Substitutions in a minibinder against a Macrococcus DUF3846 protein

The starting design is an 84-residue minibinder that the modelling cannot place reliably on its target, a DUF3846 domain-containing protein from Macrococcus (possibly one domain of it). Every structure and outcome here is computed, and none comes from a binding experiment.

Target: MMNKVIKIVNGNFDVMEMPKNREEKSKFIHDSINDTLGFNYFPNNIDLIVSDNWIANANNDPDAMFTVVLDTKTDTEYIFYGNGLIAGLDFEEGDTVPLTDKQLKYIEDNFIIKLINRFQLLIKMNI

Starting design: SDGDIRIIGKLGDISVFIKDNKVYVRTKNGVSLITELDPSKDQQVLSMIPKDEDLVADIILQKKSNGSYQALVEIKPLSDVENL

The predicted pose of the binder on its target:
């Protein structure tokens, strides 16, 4: 599999192939998130893409569960509702690119990705 | 009106708002300061007991891509948290 990204659905994640063609790539990213995109920077040019409206979407879901993405190496953390996409960031062009093998190894070694409920969210904030 | 108050989140009678670069929670018992807004952060995760309440307010503050803010508000009775 070439041109790897990580798609997150309900706290589960799979390595997927992102198209290289600009138009197909844009469609792939938008279809993966199915909403207006929000971009959230992690260290090592790793980018987390989520719905820019995820709070409003969560407020409309009485059974909302939340995904935590935590880089344990740097304590960089993001909590969101709905789908996520982890990809590389071309910092110079501001473009979403595939994850390199080094970035995939970094994620494998250091990231925690898990689904939590409202109770677990409260306990986490009290730690 | 009272100037530049921006309500950024609500849960029932509880609201979260920004005034003068500060984030507040309003409950039936008054207004409590939560934090000063940090525009360098895309997300701030905050937990506090509002003044004169017996609840814990958990707030996720999100800076949206257009630079505006939105807050997710969750509450629990303080007794439920303390029994954990």
């Amino acid at each position: 599999m070439m041109n790897k990204v990580i798609k997150i659905v309900n706290g589960n994640f799979d390595v997927m192939e992102m198209p290289k063609n600009r138009e197909e790539k844009s469609k792939f990213i938008h279809d993966s998130i199915n909403d207006t995109l929000g971009f959230n920077y992690f260290p090592n040019n790793i980018d987390l893409i989520v719905s820019d409206n995820w709070i409003a979407n969560a407020n409309n879901d009485p059974d909302a569960m939340f995904t935590v993405v935590l880089d344990t190496k740097t304590d960089t953390e993001y909590i969101f509702y709905g789908n996520g996409l982890i990809a590389g960031l071309d910092f110079e062009e501001g473009d979403t690119v595939p994850l390199t093998d080094k970035q995939l190894k970094y994620i494998e070694d250091n990231f925690i990705i898990k689904l939590i409920n409202r109770f677990q969210l409260l306990i986490k904030m009290n730690i | 009106s009272d100037g530049d108050i921006r309500i950024i989140g609500k849960l029932g009678d509880i609201s979260v708002f920004i005034k003068d670069n500060k984030v507040y929670v309003r409950t039936k018992n008054g207004v409590s300061l939560i934090t000063e807004l940090d525009p360098s952060k895309d997300q701030q995760v905050l937990s506090m007991i509002p003044k004169d309440e017996d609840l814990v307010a958990d707030i996720i503050l999100q800076k949206k891509s257009n630079g505006s803010y939105q807050a997710l508000v969750e509450i629990k009775p303080l007794s439920d948290v303390e029994n954990l």

Each variant is built on the current lead, initially the starting design, and compared with it. All substitutions are in the binder.

Variant 1. Q70E is predicted to strengthen binding greatly. The binder now takes a defined position, with Glu70, on its seventh strand, resting against Ile55 in a target helix. Glutamate keeps roughly the shape of glutamine and adds a negative charge, but this nonpolar contact does not explain so large a gain. The variant becomes the current lead.

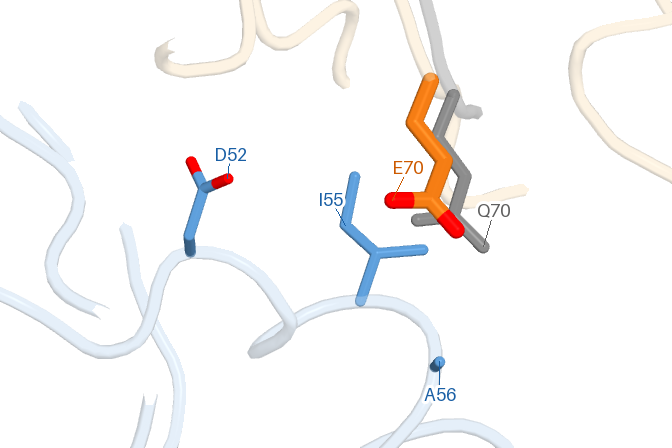
Q70E beside target Asp52, Ile55 and Ala56, with the old side chain in gray, the new one in orange and target residues in blue. In every panel, a dashed line is a polar contact in that particular model; only those that persist from model to model count as bonds in the text.

Variant 2. With E74M, predicted affinity falls sharply. Glu74, on the same strand, lies against target Arg118 and forms a salt bridge with it, whereas the methionine variant has no dependable placement. Losing the charge pair may matter in this particular sequence, though the contacts cannot establish that. The current lead stays.

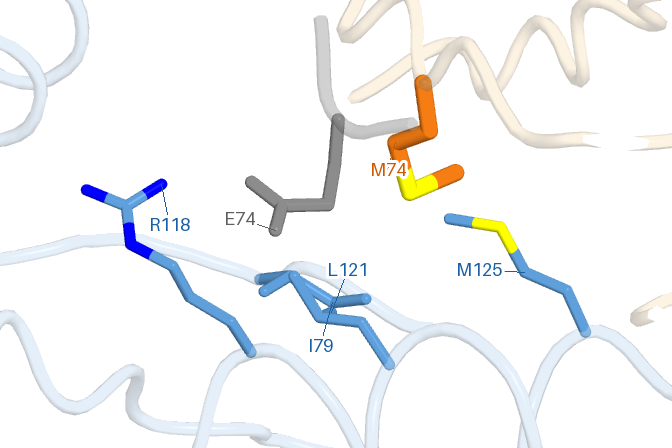
E74M laid onto the earlier design's pose, with target Ile79, Arg118, Leu121 and Met125.

Variant 3. I60L with L72I gives a much poorer predicted binder and is dropped. On the sixth strand, Leu60 keeps the contacts of Ile60 with target Trp54 and Ile79 but trades Leu121 for Met125. Ile72 keeps those of Leu72 with target Trp54 and Ile55 but misses Phe66. Elsewhere, binder Ile8 gains target Ile55 and Asn59, while binder Lys76 loses target Leu122. Both swaps preserve hydrophobicity and move a branch point, suggesting that shape matters here, although neither can be blamed alone.

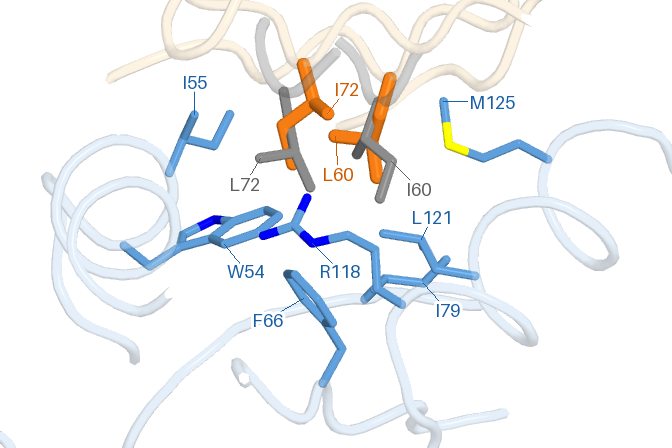
I60L and L72I with target Trp54, Ile55, Phe66, Ile79, Arg118, Leu121 and Met125.

Variant 4. The modelled interaction gets stronger with D4E and K76M. Loop position 4 makes no lasting target contact before or after. On the seventh strand, Lys76 touches target Phe119 and Leu122, and Met76 only Leu122, so added contact is not the explanation. An uncharged chain may better suit this hydrophobic helix face near target Arg118, but the substitutions are not separated. Both enter the current lead.

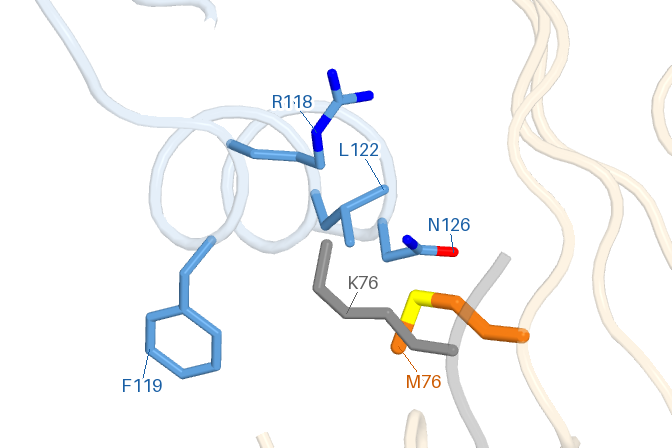
K76M with target Arg118, Phe119, Leu122 and Asn126.

Variant 5. E74P is predicted to diminish binding severely. In the current lead, Glu74 pairs with target Arg118 and rests against Leu122; with proline, no clear binding arrangement emerges. Proline has little reach and lacks a backbone amide hydrogen, so it probably disturbs the strand as well. It is not kept.

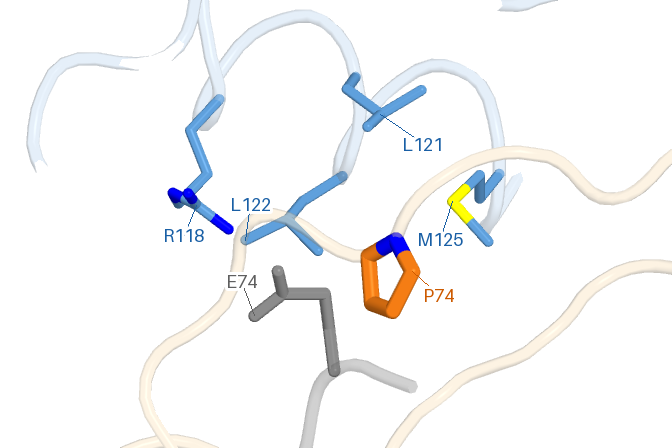
E74P laid onto the earlier design's pose, with target Arg118, Leu121, Leu122 and Met125.

Variant 6. Q62E makes the modelled interaction far weaker and is set aside. Gln62, on the sixth strand, hydrogen bonds to target Asn40 and Trp54, while the glutamate variant cannot be placed with confidence. An amide both donates and accepts hydrogen bonds, but a carboxylate only accepts. The lost donor, or a charge against this surface, is a plausible cause.

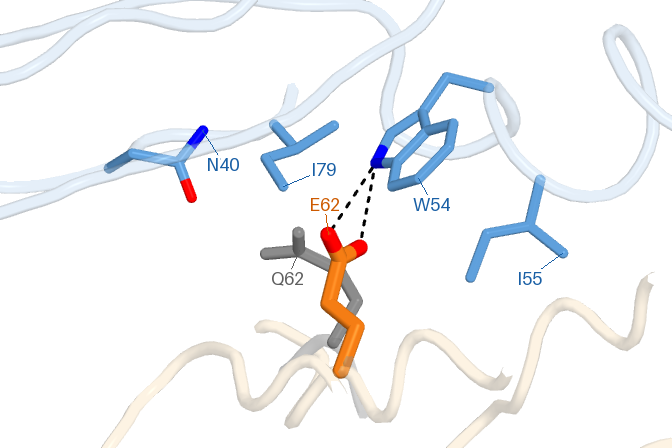
Q62E with target Asn40, Trp54, Ile55 and Ile79.

Variant 7. For I60M with L72Y, predicted affinity drops steeply. In the current lead, Ile60 meets target Trp54, Ile79 and Met125, and Leu72 meets Trp54, Ile55 and Phe66. The variant's position on the target is uncertain. Tyrosine may crowd this patch and flexible methionine may fill it poorly, but their shares are unknown. Neither is retained.

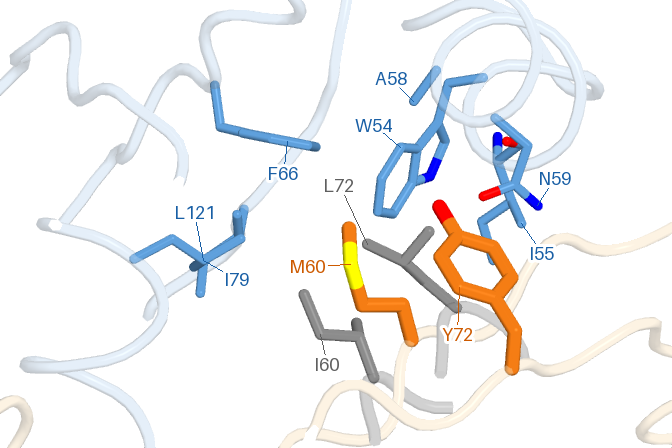
I60M and L72Y laid onto the earlier design's pose, with target Trp54, Ile55, Ala58, Asn59, Phe66, Ile79 and Leu121.

Variant 8. V56N and L84Q together are predicted to weaken binding greatly. On the sixth strand, Val56 only grazes target Asn126, and Asn56 gains a hydrogen bond to it. At the binder's C-terminus, Leu84 sits against target Ile123, which Gln84 scarcely reaches. The new bond may not repay the lost hydrophobic contact, or asparagine may itself suit the strand badly. The pair is discarded.

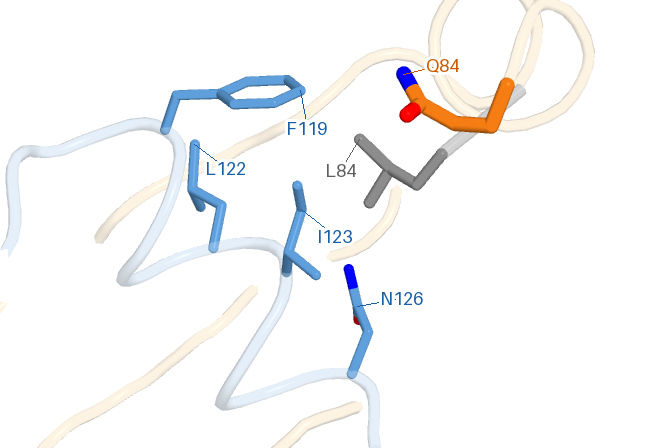
L84Q with target Phe119, Leu122, Ile123 and Asn126.

Variant 9. S65N leaves predicted affinity essentially unchanged. Ser65, in a binder loop, hydrogen bonds to target Asp52 through both backbone and side chain. Asn65 keeps only the backbone bond, which suggests that the hydroxyl contributes little. The current lead retains serine.

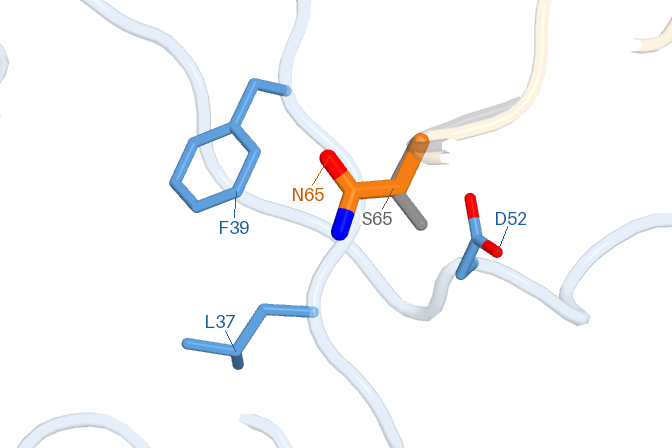
S65N with target Leu37, Phe39 and Asp52.

Variant 10. D42Y yields a far poorer predicted binder. Loop residue Asp42 nestles against target Asn40 and Tyr78, hydrogen bonding to Tyr78 and the backbone of Tyr41. With tyrosine, the binder finds no settled position, probably because a large ring cannot reproduce the close polar fit of a short carboxylate. Aspartate stays.

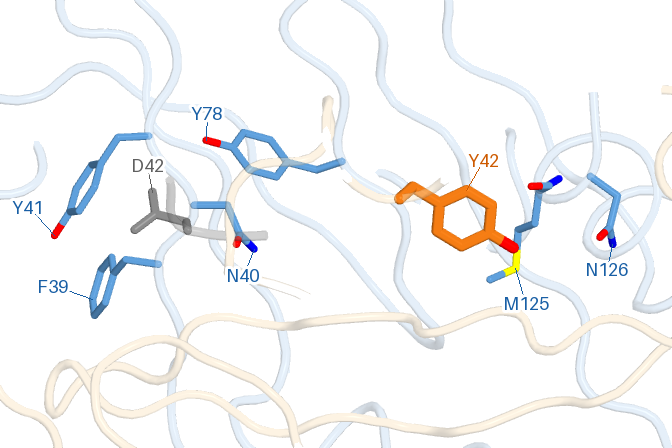
D42Y laid onto the earlier design's pose, with target Phe39, Asn40, Tyr41, Tyr78, Met125 and Asn126.

Variant 11. Combining Q43L and K64D greatly weakens the modelled interaction. Gln43, on the fifth strand, lies along target Tyr78 and Ile79 and hydrogen bonds to the Ile79 backbone. Lys64, on the sixth, touches target Asp52. The variant has no reliable placement. Leucine's side chain cannot hydrogen bond, and aspartate could repel target Asp52, so either may be responsible. Neither carries forward.

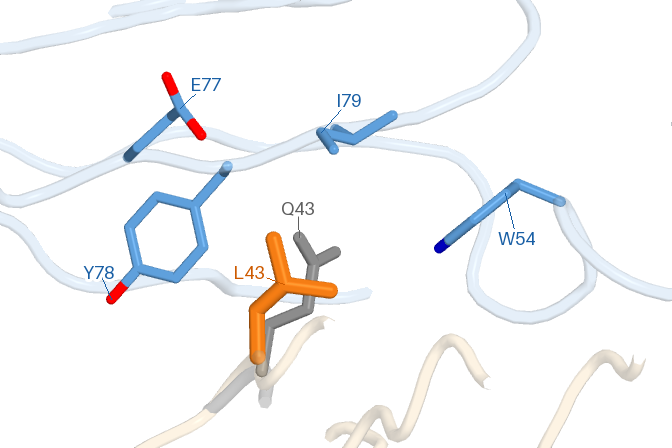
Q43L laid onto the earlier design's pose, with target Trp54, Glu77, Tyr78 and Ile79.

Variant 12. Predicted affinity falls a long way with E74N. The contacts of Glu74 with target Arg118 and Leu122 give way to an unresolved arrangement. Short, neutral and polar, asparagine probably supplies neither the salt bridge nor useful packing against the target helix. The current lead is unchanged.

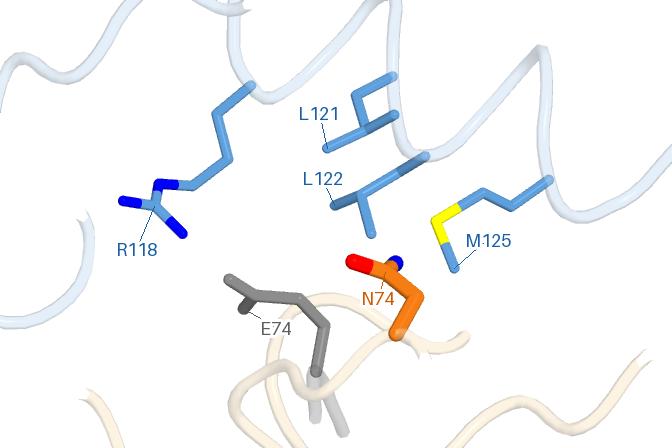
E74N laid onto the earlier design's pose, with target Arg118, Leu121, Leu122 and Met125.

Variant 13. Q43H with L72I is predicted to diminish binding heavily and is not adopted. With no trustworthy placement, the contacts of Gln43 with target Tyr78 and Ile79, and of Leu72 with Trp54, Ile55 and Phe66, are in doubt. Histidine's rigid ring may miss the backbone hydrogen bond. Isoleucine may again fall short of target Phe66, as in variant 3, but is not isolated in either case.

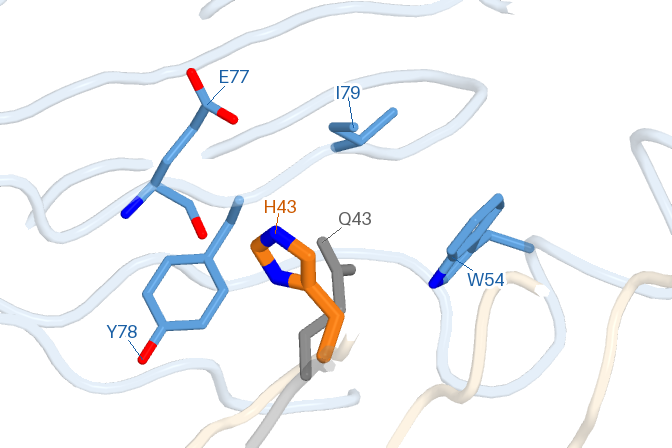
Q43H laid onto the earlier design's pose, with target Trp54, Glu77, Tyr78 and Ile79.

Variant 14. The modelled interaction becomes much weaker with V56Y and D58Y. Val56 only brushes target Asn126, but its strand neighbour Asp58 hydrogen bonds to that residue and rests against target Leu122 and Met125. The variant does not dock convincingly. The added rings may be too bulky beside the target helix, though their effects cannot be told apart. Both are dropped.

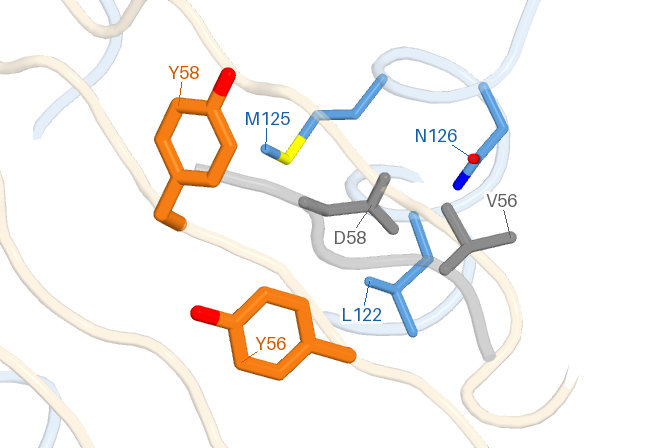
D58Y and V56Y laid onto the earlier design's pose, with target Leu122, Met125 and Asn126.

Variant 15. I60M with S65N is a much poorer predicted binder. Met60 still meets target Trp54 and Ile79 but loses Met125. Asn65 keeps the backbone bond to target Asp52, loses the side-chain bond and gains contact with Phe39. Binder Gln43 also loses its packing against target Ile79, and binder Val81 its contact with target Asn126. Since S65N alone changes little, I60M is the likelier cause, perhaps by loosening the fit across the interface. The current lead stands.

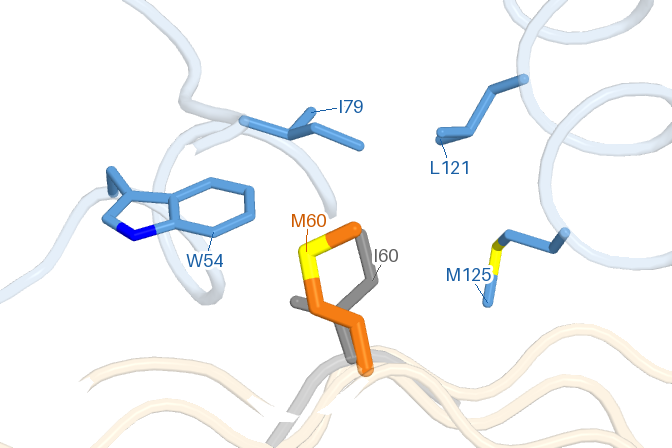
I60M with target Trp54, Ile79, Leu121 and Met125.

Variant 16. L72S sharply lowers predicted affinity. Leu72 covers target Trp54, Ile55 and Phe66, whereas the serine variant has no well-defined position. A small hydroxyl side chain probably leaves that hydrophobic patch unfilled. Leucine is kept.

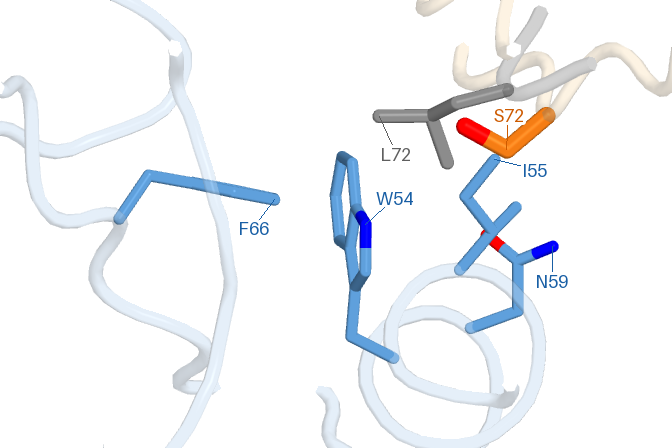
L72S with target Trp54, Ile55, Asn59 and Phe66.

Variant 17. V81R is predicted to weaken binding. Val81, in the binder's helix, touches target Asn126. Arg81 keeps that contact and adds a hydrogen bond, but binder Asp58 loses contact with target Leu122. The long, charged side chain may disturb nearby packing by more than its bond repays. Valine remains.

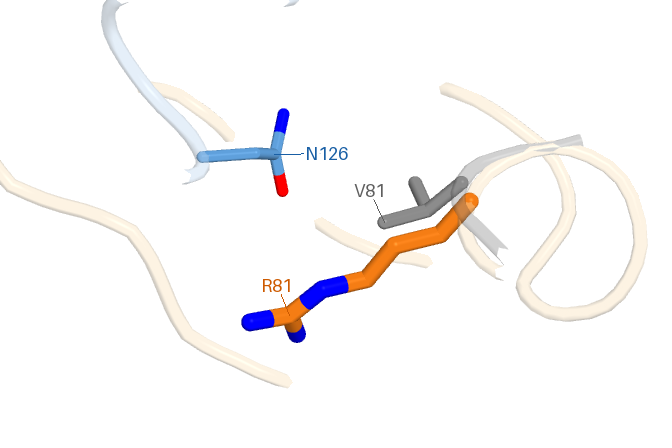
V81R with target Asn126.

Variant 18. E74M is predicted to boost binding. Glu74 pairs with target Arg118 and touches Leu122; Met74 gives up the salt bridge and lies across target Leu121, Leu122 and Met125, a hydrophobic face suited to its long nonpolar chain. The same substitution fares very badly in variant 2, and the only sequence differences are D4E and K76M. Met76 is the likelier enabler, being close by on the same strand, but that is an inference. This variant becomes the current lead.

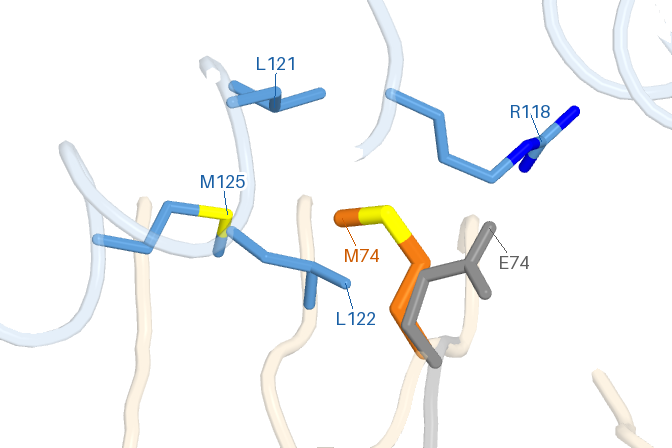
E74M with target Arg118, Leu121, Leu122 and Met125.

Variant 18 is the best design overall. It carries D4E, Q70E, E74M and K76M, has a confidently modelled interface and is a far better predicted binder than the starting design.

Final design: SDGEIRIIGKLGDISVFIKDNKVYVRTKNGVSLITELDPSKDQQVLSMIPKDEDLVADIILQKKSNGSYEALVMIMPLSDVENL

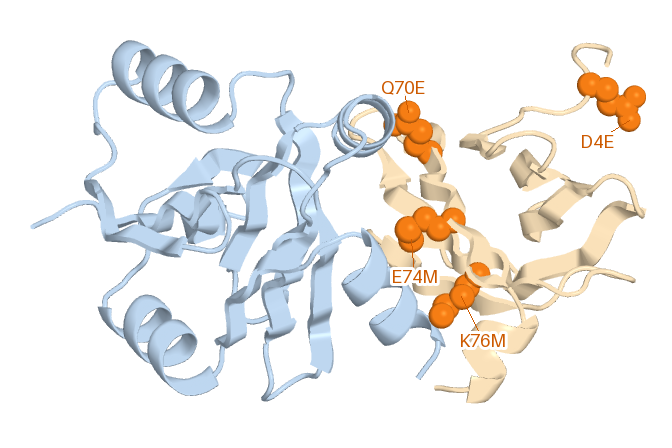
The final complex, with the target in pale blue, the binder in pale orange and side chains that differ from the start as orange spheres.

The predictions favor closely fitted hydrophobic side chains over the target's nonpolar surfaces. Binder Ile60 spans target Trp54, Ile79, Leu121 and Met125, while binder Leu72 covers Trp54, Ile55 and Phe66. Every variant altering either fares much worse, though only L72S is tested alone. Along the target helix bearing Leu122, methionines at binder positions 74 and 76 are favored, with Met74 helping only once Glu4 and Met76 are present. Binder Val81 and Leu84 contact target Asn126 and Ile123, respectively, and are best left nonpolar on this evidence.

Around that core, the predictions favor specific polar groups: binder Asp42 for target Tyr41 and Tyr78, Gln43 for the target Ile79 backbone, Gln62 for target Asn40 and Trp54, and Asp58 for target Asn126. Glutamate is strongly preferred to glutamine at binder position 70. Near target Asp52, binder Lys64 is worth keeping and position 65 accepts serine or asparagine. Support for Gln43, Asp58, Lys64 and Leu84 comes only from paired substitutions. The changes to avoid are bulky rings in place of the short acids, a negative charge at binder position 62, proline or asparagine at 74, a small polar residue at 72, and new hydrogen bonds to target Asn126 that come with a loss of hydrophobic packing.